Scientist: How does a small helical binder cover a patch of leucines and aromatic rings while accommodating the polar and charged groups around it? The target is a bacterial MmeI-like N-terminal domain-containing protein, and the minibinder has 70 residues.

Target: MAVLSPAEFAQKWMGSSRTERAASQEHFIDLCRMLGVPTPNEADPIGDTYAFEKGAGKTEGGEGFADVWKRGHFAWEYKGKRKNLDTAYSQLLQYREALENPPLLVVCDLDRFRVHTNFTNTPTVVYEFALADLLGDPP

Starting binder: HLPPGSPAGILLGLFARAERQYREDEAVIARLVADVRRTGRPPELDPGEFTEPAITLYEAEARDILRARQ

Folding the sequences together gives this model.
């Protein structure tokens, strides 16, 4: 597949009005192309360690999904625009043990990205950026 | 290439950091599992070589792997 520059990625997704449910997987695949990393199917076609829609038991009971999960790396939750990303982060915290405590918890509303770190023996650091911030990056 | 200080560069760097930690952890855990299977003894990690939280993590993961094979 074609590689995307950060500006190309940002321009595509800034022009989209699709819901997160219709678009989240395409958004994540495009992100992989921008970053130059494999998609879940490319790296793990069986889906044991890197998958979309990874099922997770909640701490309070019941079931949920992380929109994207990679063992030992991250859990990723998409939300629709205008939603409070703190709520999405709280959902990921409920899944965290079931998802094997990934060092990165990411919440995204297709425009804003918020990355929370959880590396061993470090305090949480929060990184935030939006699609508009990618327009300034060189290709 | 993505500039390291750019938003995309920062995200890629975090992925790379997670990948390095995962690979290092996996190697230690695999060694522990192999040692337990070979010796029949509980796993032992050198506290001079690993931090206490790291030891706790590695031993728990090794126990889970050993238990799952039964």

Colleague: Every structure here is a computed model, so the outcomes are predictions rather than measurements. Initially, the binder's first helix lies across the patch, with L11 against target L31 and L35, L14 against target L104 and Y127, and F15 against target L35, F74, W76 and L104. Each mutant is built on, and compared with, the incumbent, the best binder so far.

Scientist: What does L11S+A18I+P53N do?

Colleague: It is predicted to destabilize the complex severely, leaving no reliable pose. Serine probably cannot replace leucine's nonpolar contact with target L31 and L35. However, the mutations at A18, beside target H73, and P53, beside target N121, may also contribute.

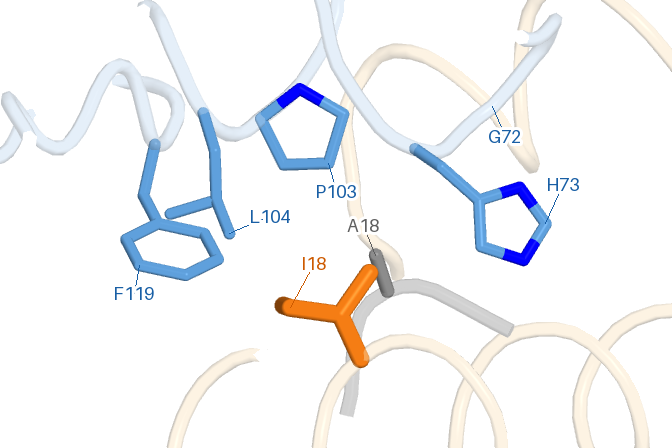
A18I near target H73, P103, L104 and F119, with the old side chain gray, the new one orange and target residues blue. Here and below, any dashes link polar atoms that lie close in one sampled model; the discussion ignores those that don't recur across predictions.

Scientist: And L2I+L11I+L12F+Y22F?

Colleague: This mutant is predicted to destabilize the complex. The binder shifts: I11 leaves target L31 and L35 for the strand residues around Y127, I2 trades target L35 for L134, and F12 spreads over target M34, L35 and F129. F22 keeps tyrosine's partners. Shape seems to matter even when hydrophobic character is conserved.

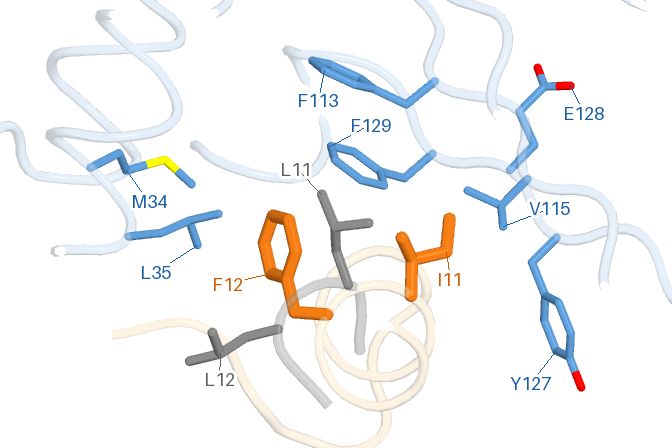
L11I+L12F with target M34, L35, V115, Y127 and F129.

Scientist: How about L2I+A18I+Y22E+L57A?

Colleague: These mutations are also predicted to destabilize the complex. I18 reaches beyond target H73 to P103, L104 and F119, but E22 only grazes the spot the tyrosine ring covers, and I2 loses target P6 and L35. Those losses plausibly outweigh the gain. L57A removes just a faint contact with target T120.

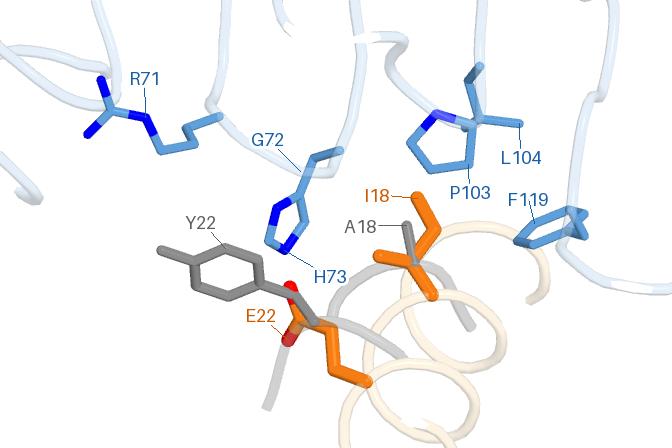
A18I+Y22E with target R71, G72, H73 and F119.

Scientist: What happens with A8T+A18L+Y22F?

Colleague: The prediction is a strongly destabilized complex with no dependable arrangement. A8 sits close to target P6 and L35, and A18 rests on target H73, so enlarging both may crowd the first helix. Without a pose, that remains a guess.

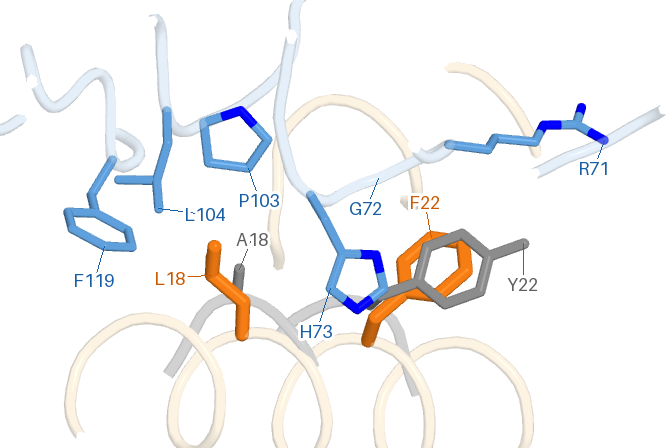
A18L+Y22F beside target R71, H73, L104 and F119.

Scientist: What about H1Q+P7A+E59R+D64E?

Colleague: It is predicted to stabilize the complex and becomes the incumbent. A7 keeps target F129 while giving up D133. Binder L11 gains target F129, L14 gains target F119, and Q21 forms a hydrogen bond to target T120. Removing proline may let the first helix settle differently, but no mutation is isolated. Q1 only brushes the target, and R59 and E64 make no lasting contact.

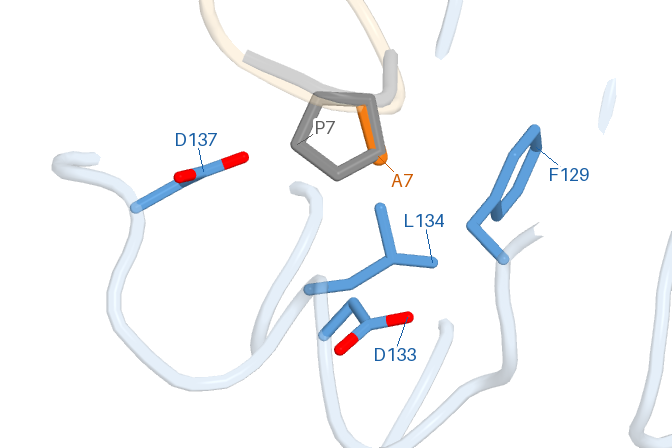
P7A with target F129, D133, L134 and D137.

Scientist: From there, what does L2F+S6R+F15I give?

Colleague: Predicted stability is essentially unchanged, so the incumbent stays. I15 loses the ring's packing against target F74 and W76. Meanwhile F2 moves onto target Y127, E128 and F129, and R6 makes a backbone hydrogen bond with target D137. Gains in the binder's opening loop may offset the loss.

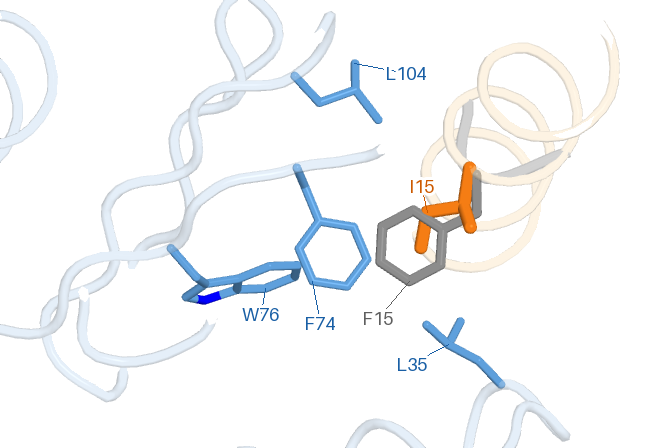
F15I with target L35, F74, W76 and L104.

Scientist: And L11K+F15W+E19L+E49Y?

Colleague: That combination is predicted to destabilize the complex greatly, and no clear pose emerges. Lysine brings charge to a position facing target L31, L35 and F129, tryptophan may overfill the F15 site, and L19 cannot keep the side-chain hydrogen bond to target H73. Loop residue E49 has little contact to lose.

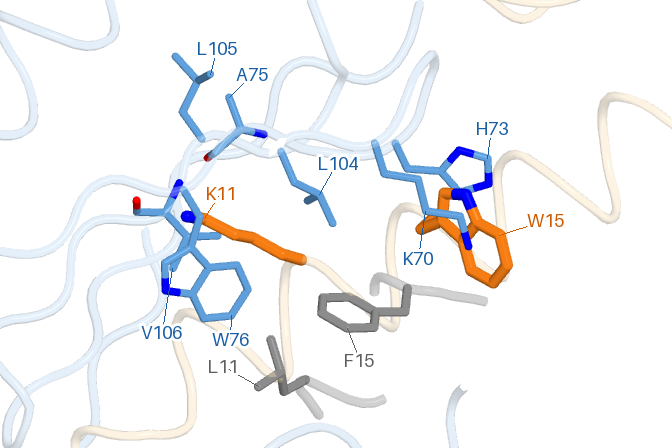
F15W+L11K, overlaid on the incumbent's pose, near target H73, W76, L104 and V106.

Scientist: How does L14K+A18M+Q21Y+P53N fare?

Colleague: Strong destabilization of the complex is predicted, with the binder's placement uncertain. L14 lies among target L104, V115, F119 and Y127, where burying a charge should be costly. Q21Y also removes the amide that bonds to target T120. The effects of A18M and P53N cannot be separated from these.

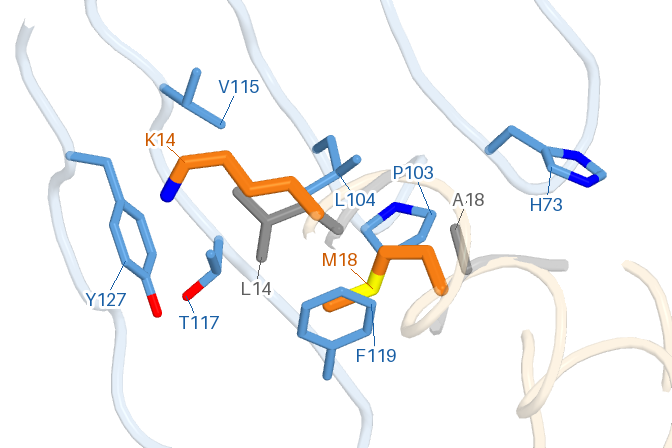
A18M+L14K, overlaid on the incumbent's pose, near target H73, L104, V115 and Y127.

Scientist: What of L11P+F15L+E19T+Q21I?

Colleague: They are predicted to destabilize the complex sharply, again without a trustworthy pose. Proline lacks the backbone hydrogen a helix needs and may distort the stretch facing target L31 and L35. The other mutations replace an aromatic ring and the hydrogen-bond partners of target H73 and T120.

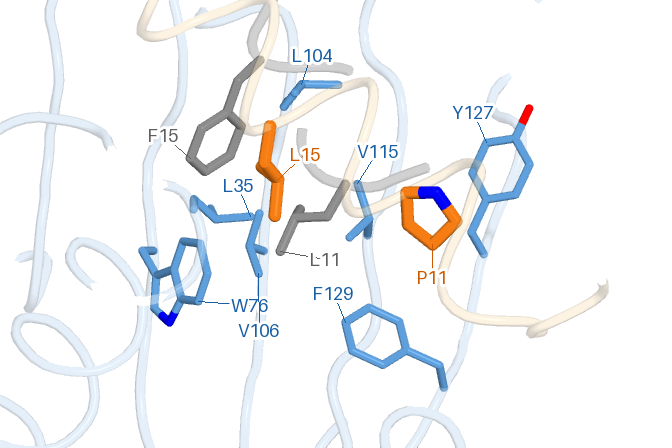
L11P+F15L with target L35, W76, L104 and F129.

Scientist: And A7Y+L14T+E19I+F50Q?

Colleague: This set is predicted to destabilize the complex heavily, and its new contacts cannot be assigned. Tyrosine may be too bulky beside target F129, threonine offers less nonpolar surface to the target's strands, and isoleucine cannot hydrogen-bond to target H73. Binder F50 only skims target T120 in the incumbent.

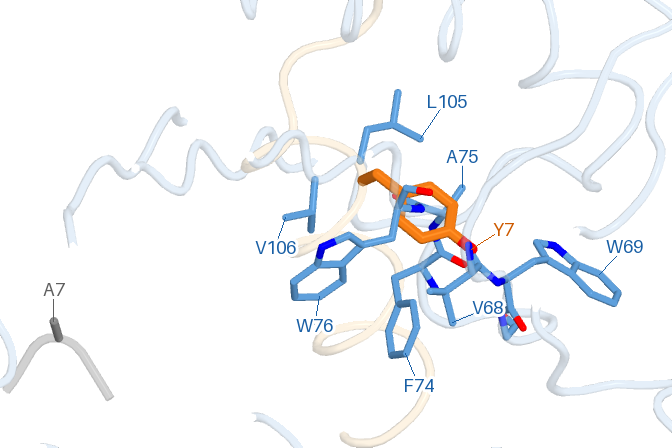
A7Y, overlaid on the incumbent's pose, with target W69, F74, W76 and V106.

Scientist: What does L12A+V33I+G48Q do?

Colleague: Together they are predicted to stabilize the complex, making this the new incumbent. A12 retains only a light touch on target L35, and neither I33 nor Q48 holds a contact. Elsewhere, binder A8, T51 and T56 gain target P6, T120 and E100 respectively, although some packing disappears, including P53 against target R71. Trimming L12 may allow a better overall fit, but the contacts do not single out a cause.

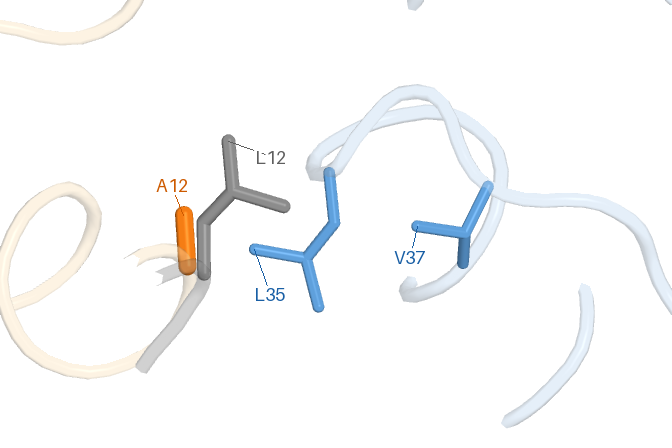
L12A beside target L35 and V37.

Scientist: On that background, how about L14I+T51N+T56Y+E61I?

Colleague: It is predicted to destabilize the complex substantially. N51 adds a hydrogen bond to target T120 and Y56 reaches target R71, while I61 stays clear. However, I14 loses target V115, binder L11 and F15 both lose target L35, and the incumbent's salt bridge from E64 to target R71 breaks. Extra contacts at the rim apparently cannot repay those losses.

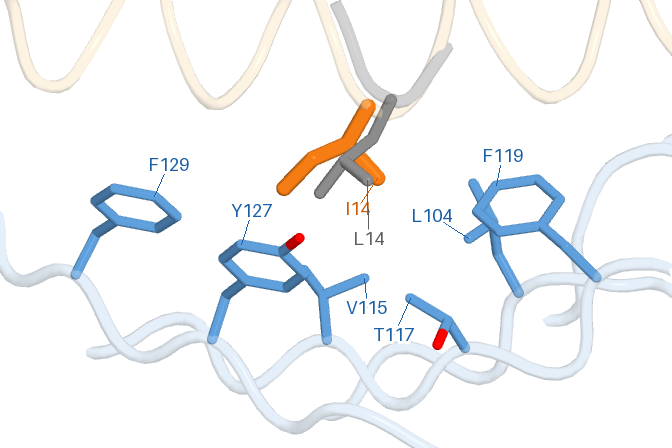
L14I among target L104, V115, F119 and Y127.

Scientist: And A7Y+A8M+A18M+Y22E?

Colleague: A large destabilization of the complex is predicted, with no settled pose. Three alanines lying against target F129, P6, H73 and L104 all grow, which could push the helix away. The ring covering target R71, G72 and H73 is removed too.

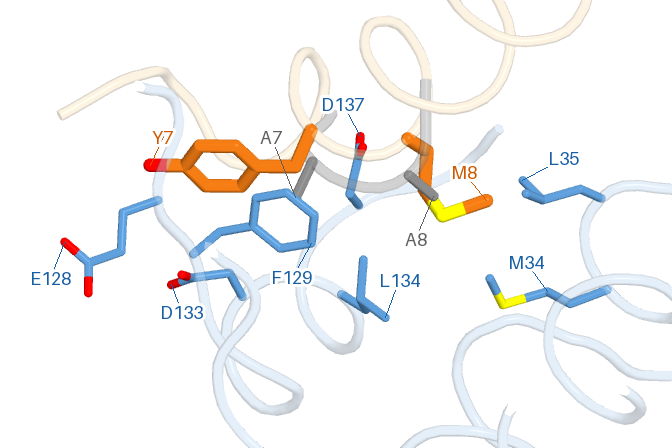
A8M+A7Y near target M34, L35, F129 and L134.

Scientist: What comes of F15V+R17L+E64W?

Colleague: This mutant is predicted to destabilize the complex severely. V15 no longer packs against target L35, F74 and W76, and W64 forfeits the salt bridge to target R71. L17 still meets target F119. Since F15I is tolerated alongside other mutations, losing the ring may be only part of the explanation.

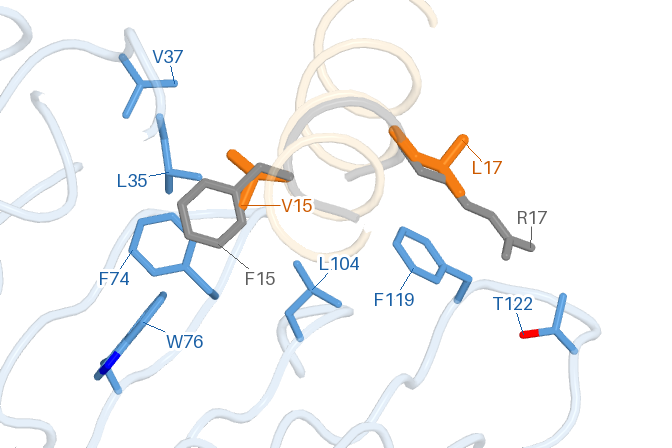
F15V+R17L with target L35, F74, W76 and F119.

Scientist: What about G5D+A30E+A54E?

Colleague: These are predicted to destabilize the complex strongly. None of the positions contacts the target steadily, before or after, yet binder T51, T56 and L57 lose target T120, E100 and R71. Added negative charge might displace the second helix, but the direct contacts offer no explanation.

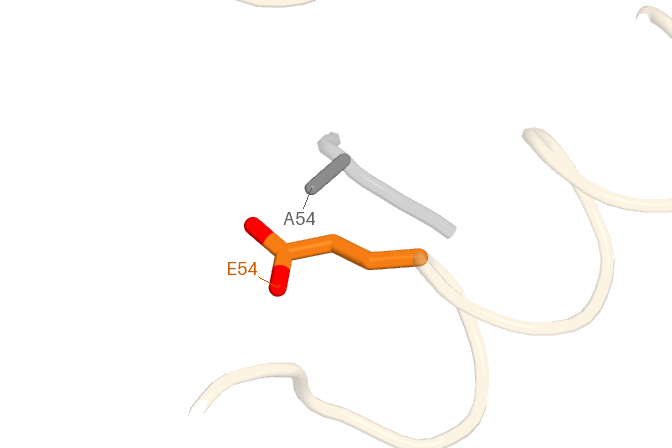
A54E, with the incumbent overlaid on the mutant's pose and no target residue near enough to draw.

Scientist: And F15W+E19F+E61V+E64N?

Colleague: It is predicted to destabilize the complex greatly, leaving no credible pose. F19 cannot hydrogen-bond to target H73, neutral N64 cannot form a salt bridge with target R71, and W15 may crowd target F74 and W76. Binder E61 has no stable contact to lose.

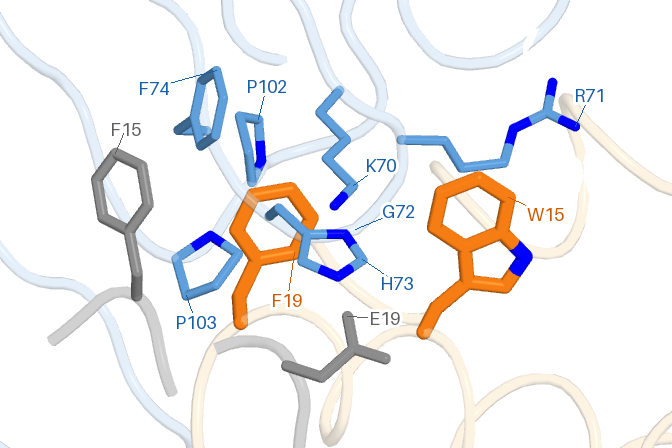
F15W+E19F, overlaid on the incumbent's pose, near target R71, H73, F74 and P103.

Scientist: Which design is best overall?

Colleague: The one carrying H1Q+P7A+L12A+V33I+G48Q+E59R+D64E, which is predicted to stabilize the complex greatly relative to the start.

Final binder: QLPPGSAAGILAGLFARAERQYREDEAVIARLIADVRRTGRPPELDPQEFTEPAITLYRAEAREILRARQ

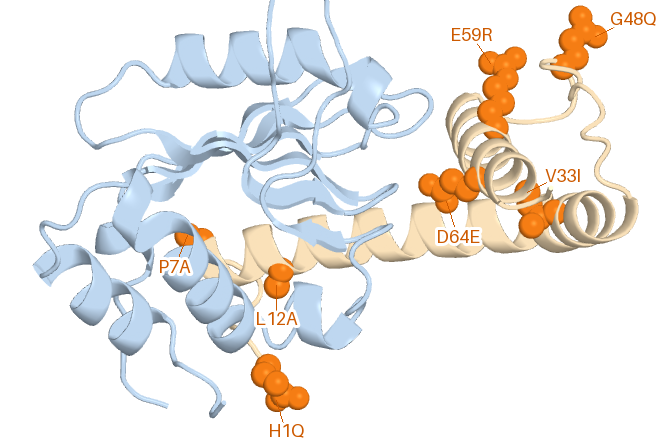
The final complex, with the target pale blue, the binder pale orange and side chains that differ from the start as orange spheres.

Scientist: So what does this target want from a binder?

Colleague: The predictions favor a closely fitted hydrophobic helix face: L11 on target L31 and L35, L14 on target L104, V115 and Y127, and F15 on target L35, F74 and W76. Alanines suit binder positions 7, 8, 12 and 18, and an aromatic ring at 22 covers target R71 to H73.

At the rim, they favor polar partners. Binder E19 and Q21 hydrogen-bond to target H73 and T120, while binder R63 and E64 form salt bridges with target E100 and R71.

They disfavor polar residues or proline in the hydrophobic face, bulky replacements for its alanines, loss of those polar pairings, and several added acids away from the interface. Because the mutations come in groups, this overall pattern is better supported than any rule for a single position.